# Side-chain swaps in an antibody Fv against a bacterial DUF2325 domain-containing protein

Target sequence: MQISLIGGLDRLQRHYREEAQKLGIELRVYNTAETNLAAKVSHCQAVLLLTGKISHRARREVMKVARAQRIPVSMSHQCGVCAVRDCLNCLQQQGATRS

Starting Fv: VH: QVQLVQSGAEVKKPGASVKVSCKASGYTFTDYEINWMRQAPGQGLEWMGWIGPDDGVIKYADKFQGRVTFTLDTSISTAYMELSRLRSDDTAVYYCARWVKEFRTSDYWGQGTLVTVSS VL: DVVMTQSPLSLPVTLGQPASISCRSSQSLQYGKTVNFLHWYLQKPGQSPQLLIYKGSNRFSGVPDRFSGSGSGTDFTLKISRVEAEDVGVYYCMQSLYSQETFGQGTKLEIK

The predicted pose of the binder on its target:
């Protein structure tokens, strides 16, 4: 499962990837200064936005693409490793339906 | 209760345009996206794209980009699909369907509209 | 585009016997650990398609429990435990994981 994480703390990027790997998630990490976020996000299955660390422009760009491609999005104001782990778990469950 | 009623069959010449209507009832129109599909005689189903009645966001299938247009009239809970520069291989039954986020697919379909393109 | 390949394309079945339809995708349709964005439709003769199974294995409202979906990743199966006359028609698998939604070519189920 491929997820794009937008924002967060640069020092924590390895920790974010380690938590994702434990969950079987291929995590792509982009900061708010990244160019062409729309193109980079359009190939993932889900998006995690760390809203405390992204610009309004980056948020709008990502949300527009995710809507147009029906990509699930989770948002968190917190950018700690535990918060990211919890959001990744939530994203894996959003597609699940119990009969 | 959920019902999608489409406009009647049409016969067109190559190079013309056709506009198919899809009137929804039995649910809140702006809560669900409208998918468009078609089926050539004796052939399988082909996705054409969708429109979101709440925000007006549109996605076209790559094959139809530049020839198809989706529009809405939310005051009468109606979606429209217009296909331009018709060719004989555009002869098909055209369907609208209600897309449901929880299911990630369409649950209820219109009755279909036969469009015949002949010289 | 994700290519959806169904087999068989024609399926003659005796009333009351089981039937099985395979769908294979050119890309994984798995979302997360347990969910697949793979769906099954039935188009009865002269009718619009109707949803049978969504997300791999979930029966849509009103669909009899003799219909079941299974599989994950790239390989999926629709099973009918006991075929009835009303099950005649063309079965389609369809994926919605990628933005260009694609259908299989269809499997025509007939009573022999």
């Amino acid at each position: 499962m491929q997820i794009s994480l937008i924002g967060g703390l640069d020092r924590l990027q390895r920790h974010y990837r380690e938590e994702a790997q434990k969950l079987g998630i291929e995590l792509r990490v982009y900061n708010t200064a990244e160019t062409n976020l729309a193109a980079k996000v359009s190939h993932c299955q889900a998006v995690l936005l760390l809203t405390g660390k992204i610009s309004h422009r980056a948020r709008r760009e990502v949300m527009k693409v995710a809507r147009a491609q029906r990509i699930p999005v989770s948002m968190s104001h917190q950018c700690g490793v535990c918060a990211v782990r919890d959001c990744l778990n939530c994203l894996q469950q959003q597609g699940a339906t119990r009969s | 209760q959920v019902q999608l009623v489409q406009s009647g069959a049409e016969v067109k010449k190559p190079g013309a345009s056709v506009k198919v209507s899809c009137k929804a009832s039995g649910y809140t129109f702006t809560d669900y996206e409208i998918n468009w599909m078609r089926q050539a005689p004796g052939q399988g189903l082909e996705w054409m794209g969708w429109i979101g009645p709440d925000d007006g966001v549109i996605k076209y299938a790559d094959k139809f980009q530049g020839r198809v247009t989706f529009t809405l009239d939310t005051s009468i809970s109606t979606a429209y699909m217009e296909l331009s520069r018709l060719r004989s291989d555009d002869t098909a039954v055209y369907y609208c369907a209600r897309w449901v986020k929880e299911f990630r697919t369409s649950d209820y379909w219109g009755q279909g509209t036969l469009v015949t393109v002949s010289s | 585009d994700v290519v959806m390949t169904q087999s068989p394309l024609s399926l003659p079945v005796t009333l009351g016997q089981p039937a099985s339809i395979s769908c294979r995708s050119s890309q994984s349709l798995q979302y997360g650990k347990t969910v697949n964005f793979l769906h099954w439709y039935l188009q009865k003769p002269g009718q619009s398609p109707q949803l049978l199974i969504y997300k791999g294995s979930n029966r849509f409202s009103g669909v009899p429990d003799r219909f079941s979906g299974s599989g994950s990743g790239t390989d999926f199966t629709l099973k009918i435990s006991r075929v009835e006359a009303e099950d005649v028609g063309v079965y389609y698998c369809m994926q919605s994981l990628y933005s260009q939604e694609t259908f299989g070519q269809g499997t025509k189920l007939e009573i022999k």

The site had two main parts. Target R67, A68, Q69 and R70, at the end of a helix, met acidic and aromatic side chains, mostly from VH. Target M1, Q45, P72 and the helical stretch from L91 to G95 met CDR-L1.

All structures and binding effects described here were computed rather than measured. Binder residues carry the prefix VH or VL, and unprefixed residues belong to the target. Numbering is sequential along each chain and follows no antibody scheme. Each variant was built on and compared with the template, the best design up to that point.

## 1. VH E33W + VH W50D + VH E102T

The predicted outcome of these swaps for target engagement was a large loss. VH E33 had formed salt bridges with R67 and R70, VH W50 had lain against those arginines and A68, and VH E102 had lacked a steady partner. The variant could not be placed reliably, so lost charge pairing and aromatic packing were only a likely explanation.

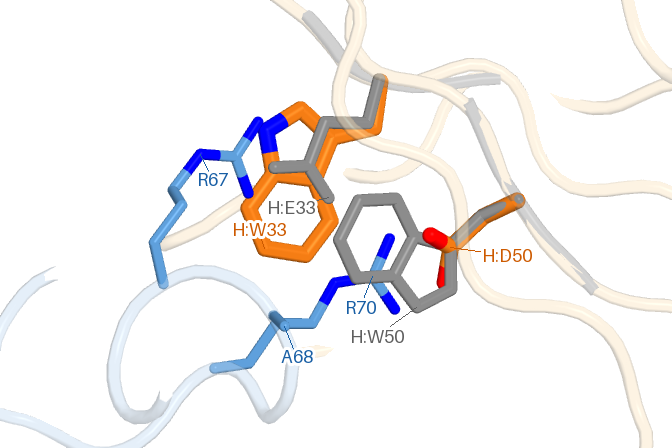
VH W50D and VH E33W laid onto the template's pose near R67, A68 and R70, with old side chains gray, new ones orange and target residues blue. These views use one predicted model apiece and draw its polar contacts as dashes; the text follows the consensus of the predictions, so the two can differ.

## 2. VH E33Y + VH W50D + VH R104S

Under this variant, interaction with the target was predicted to be strongly disfavoured. It replaced the same acid and tryptophan, along with VH R104, which had hydrogen-bonded to the R70 backbone. No dependable pose emerged. An acid at VH position 50 and a ring at VH position 33 apparently could not stand in for the original arrangement, though no swap was isolated.

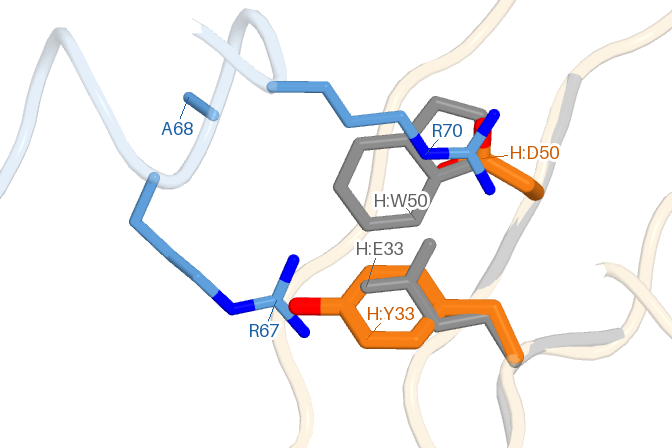
VH E33Y and VH W50D laid onto the template's pose beside R67, A68 and R70.

## 3. VH E33D + VH V100L

For this pair, the direction of predicted binding was upward. The shorter VH D33 kept the salt bridges to R67 and R70, while VH position 100 made no lasting target contact as either valine or leucine. The contacts did not explain the gain. The variant became the template.

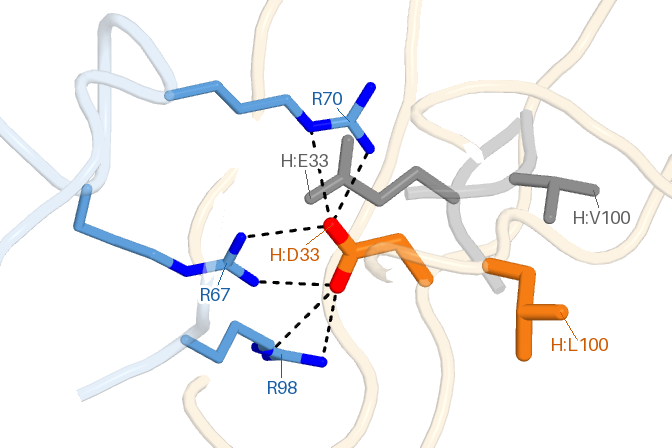
VH E33D and VH V100L with R67, R70 and R98.

## 4. VH W99E

Variant VH W99E, modelled against the target, showed a large loss in affinity. The CDR-H3 tryptophan had rested against R70, and glutamate formed a salt bridge with it instead. Because VH D33 and VL E101 already paired with R70, another acid probably offered less than the broad indole surface it replaced.

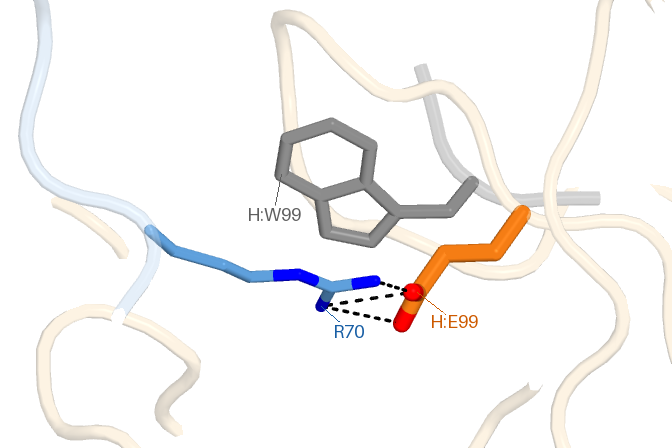
VH W99E beside R70.

## 5. VH F103L

This swap left the binder's predicted affinity essentially unchanged. Neither phenylalanine nor leucine engaged the target consistently from this CDR-H3 position, in keeping with the neutral result. The template retained VH F103.

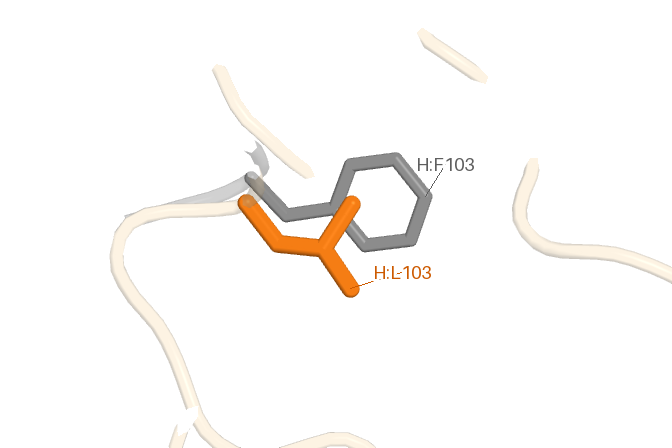
VH F103L, with no target residue near enough to draw.

## 6. VL G32F + VL V35S + VL Q100S

The computed outcome for target engagement was an improvement. VL G32 had only grazed M1 and Q92, whereas VL F32 nestled against M1, I3, L23, I25, L91 and Q92. VL V35 had no stable contact in the template, but VL S35 hydrogen-bonded to the G95 backbone. VL position 100 remained unengaged.

Elsewhere, VH N35 gained a hydrogen bond to R70, and contact with Q45 passed from VL Q30 and VL Y31 to VL L97. Covering a largely hydrophobic patch with a phenyl ring plausibly helped, although the contributions were not separated. All three swaps were carried forward.

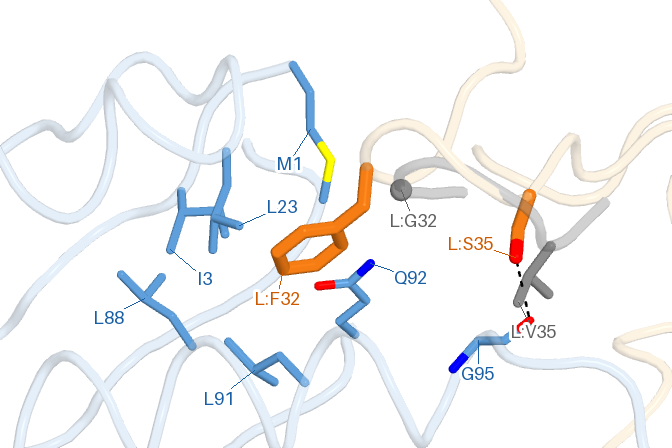
VL G32F and VL V35S with M1, I3, L23, L88, L91, Q92 and G95.

## 7. VH E102G

Under VH E102G, the modelled interaction was favoured. Glutamate had held no steady contact, and glycine merely brushed T97 and target S99. However, neighbouring VH F103 now leaned on R98 and target S99, and VH V57 reached A68, while VL N58 left T97. The small, flexible glycine may have let CDR-H3 settle against the target's C-terminal tail. This variant became the template.

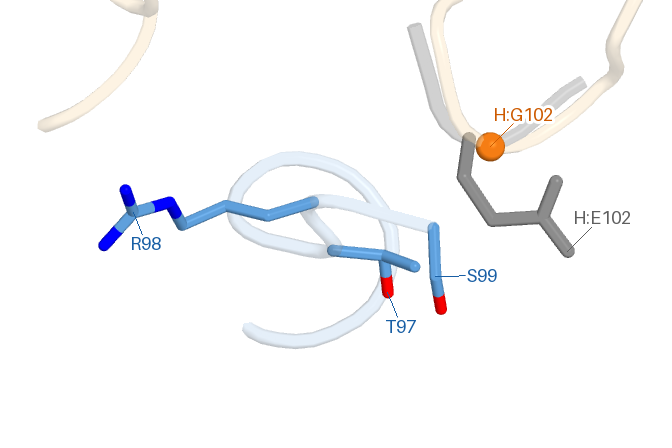
VH E102G near target T97, R98 and S99.

## 8. VH D55Y + VH R104Y

With these swaps, predicted binding moved sharply downward. VH D55 had formed a salt bridge with R67, and VH R104 a hydrogen bond with the R70 backbone. Bulky, neutral tyrosines presumably replaced those interactions poorly, but the variant's pose was too uncertain to show this.

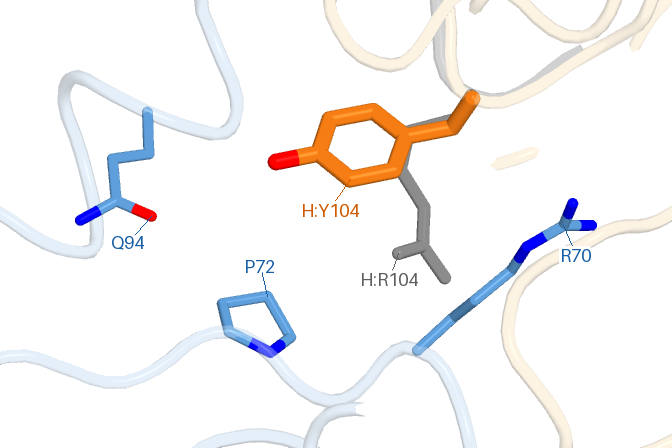
VH R104Y laid onto the template's pose near R70, P72 and Q94.

## 9. VH G102Q + VL F32Y

This variant, assessed against the target, showed a large drop in predicted affinity. VL Y32 hydrogen-bonded to Q92 and still touched M1, but lacked phenylalanine's packing with I3, L23, I25 and L91. VH Q102 found no partner, and VH F103 lost R98. A hydroxyl may have been unwelcome in the nonpolar patch, and losing the glycine may also have contributed.

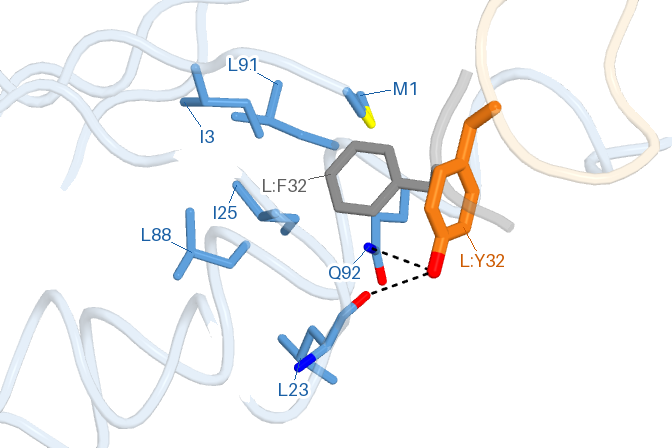
VL F32Y with M1, I3, L23, I25, L88, L91 and Q92.

## 10. VL Y54R

This swap lowered the binder's expected affinity. The framework tyrosine had lain along R98 and hydrogen-bonded to its backbone. Arginine kept neither interaction, and the hydrogen bond from VL N58 to R98 also disappeared. A positive charge was probably a poorer neighbour for R98 than an aromatic ring.

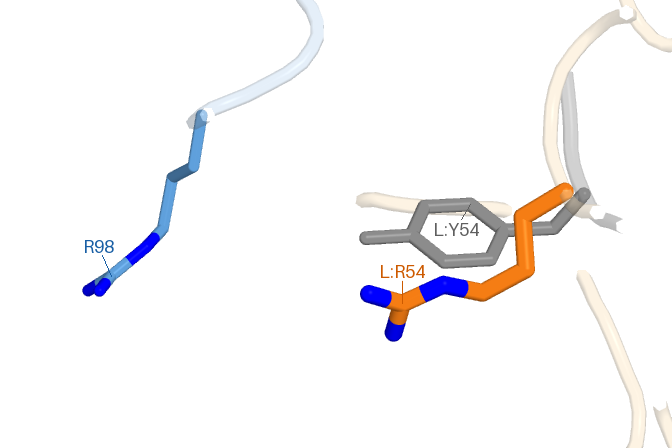
VL Y54R beside R98.

## 11. VH D33E

The predicted outcome of this reversion was no appreciable change in engagement. Glutamate bridged to R67 and R70 as aspartate had, though without the additional packing on R70. Either acid appeared to serve in this background, which cautioned against crediting aspartate alone for variant 3. VH D33 was retained.

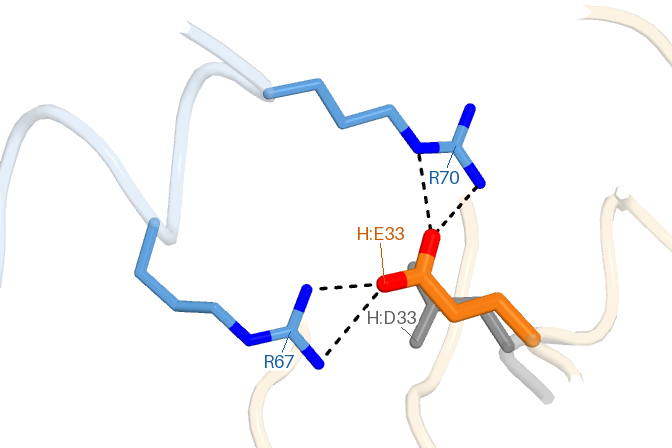
VH D33E with R67 and R70.

## 12. VH V57I + VH W99E

Under this pair, the computed interaction was heavily disfavoured. VH I57 added K64 to valine's contacts with R67 and A68. VH E99 again traded aromatic packing for a salt bridge to R70, while VH D33 lost its own bridge to that arginine. VL Y54 and VL K55 also lost hydrogen bonds to the tail. Given variant 4, VH W99E was the likelier cause.

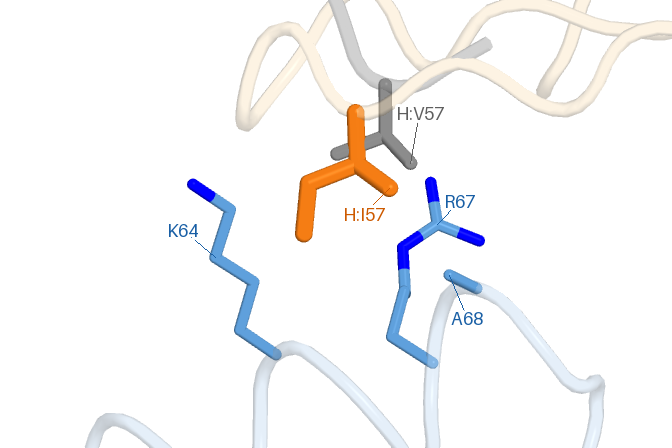
VH V57I with K64, R67 and A68.

## 13. VH W99F + VH F103M + VL F32M

The direction of modelled binding for this combination was downward. VH F99 still met R70, but the hydrogen bond from VH N35 was lost. VH M103 only skimmed the tail where phenylalanine had packed, and VL M32 covered the hydrophobic patch except for L23. Each swap shrank or removed an aromatic surface, which a new backbone hydrogen bond between VH G102 and target S99 apparently did not offset.

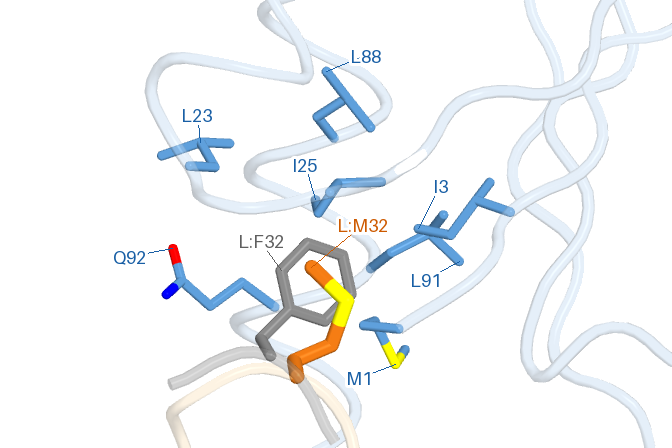
VL F32M with M1, I3, L23, I25, L88, L91 and Q92.

## 14. VL Y31K + VL N58P + VL L97V

Modelled against the target, this variant suffered a large loss in affinity. VL Y31 had sat against M1, P72, L91 and G95 and hydrogen-bonded to the L91 backbone. VL N58 had hydrogen-bonded to R98, and VL L97 had touched Q45. None of the replacements held a contact, and the pose shifted. A new salt bridge from VL K33 to E26 seemed insufficient compensation.

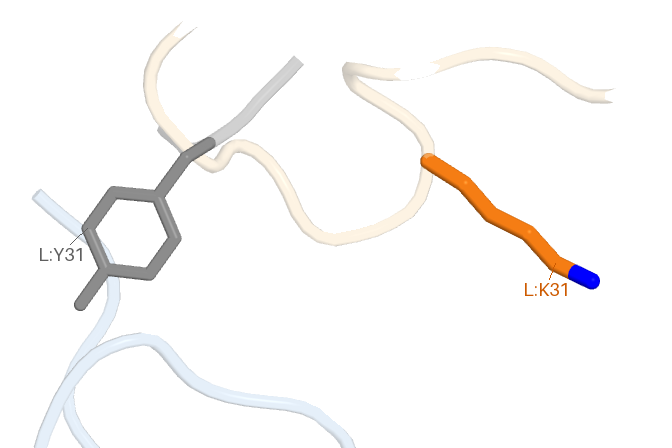
VL Y31K with the template laid onto the new pose and no target residue near enough to draw.

## 15. VH W50R + VH G52A + VL S99G

These swaps greatly lowered the binder's predicted affinity. In the template, VH W50 had covered R67, A68 and R70, VH G52 had lightly touched R67, and VL S99 had rested on Q69. No credible complex was obtained. Placing arginine beside the target's arginines may have combined charge repulsion with lost packing.

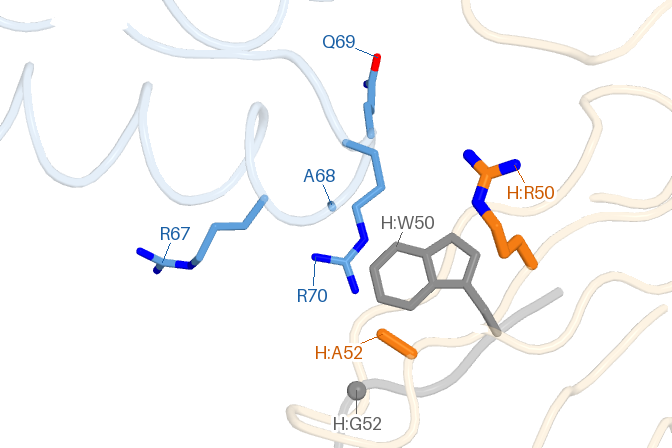
VH W50R and VH G52A with R67, A68, Q69 and R70.

## 16. VH W50D + VL Q30F + VL F32V

The expected outcome for target engagement was a severe loss. VL Q30 had been only marginally in contact with M1, but the other swaps removed rings from both the arginine region and the hydrophobic patch. As in every variant that replaced VH W50, the binder could not be positioned with confidence, suggesting that this tryptophan mattered.

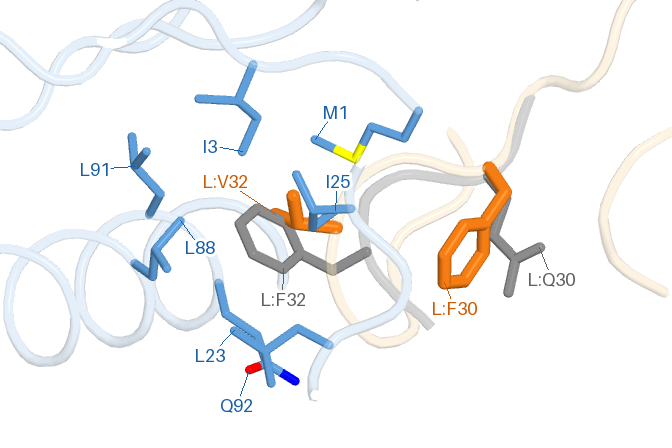
VL F32V and VL Q30F laid onto the template's pose near M1, I3, L23, I25, L88, L91 and Q92.

## 17. VL F37M + VL S99P

Under this variant, interaction with the target was predicted to be largely unaffected. VL M37 lay against G95 as phenylalanine had, VL P99 touched Q69 more lightly than serine, and VL N58 gained packing with R98. These positions appeared to tolerate the pair, and the template was kept.

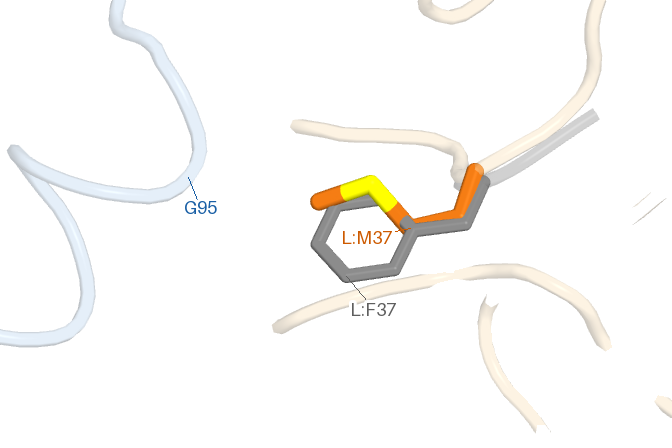
VL F37M beside G95.

## The final design and the target's preferences

The best design was variant 7, which carried VH E33D + VH V100L + VH E102G + VL G32F + VL V35S + VL Q100S. Its predicted binding was far better than that of the starting Fv, with moderate confidence in the modelled interface.

Final Fv: VH: QVQLVQSGAEVKKPGASVKVSCKASGYTFTDYDINWMRQAPGQGLEWMGWIGPDDGVIKYADKFQGRVTFTLDTSISTAYMELSRLRSDDTAVYYCARWLKGFRTSDYWGQGTLVTVSS VL: DVVMTQSPLSLPVTLGQPASISCRSSQSLQYFKTSNFLHWYLQKPGQSPQLLIYKGSNRFSGVPDRFSGSGSGTDFTLKISRVEAEDVGVYYCMQSLYSSETFGQGTKLEIK

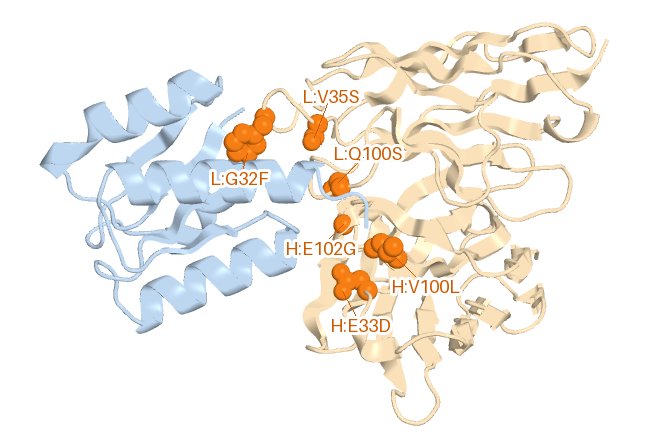
The whole final complex, with the target pale blue, the binder pale orange and side chains that differ from the start as orange spheres.

Around R67 and R70, the predictions favoured acids and aromatic rings together: aspartate or glutamate at VH position 33, supported by VH D55 and VL E101, with VH W50 and VH W99 for packing and VH R104 for a backbone hydrogen bond. At the hydrophobic patch and adjoining helix, they favoured VL Y31, the nonpolar ring of VL F32 and the small hydroxyl side chain of VL S35. Along the tail, they favoured glycine at VH position 102, with VH F103 and VL Y54 against R98.

The predictions argued most consistently against replacing interface aromatics with charged residues, even where a salt bridge resulted. Single swaps showed this for VH W99 and VL Y54. The case for keeping VH W50, VH D55, VH R104 and VL Y31, and for avoiding polar or non-aromatic replacements of VL F32, rested on combined swaps and was less certain.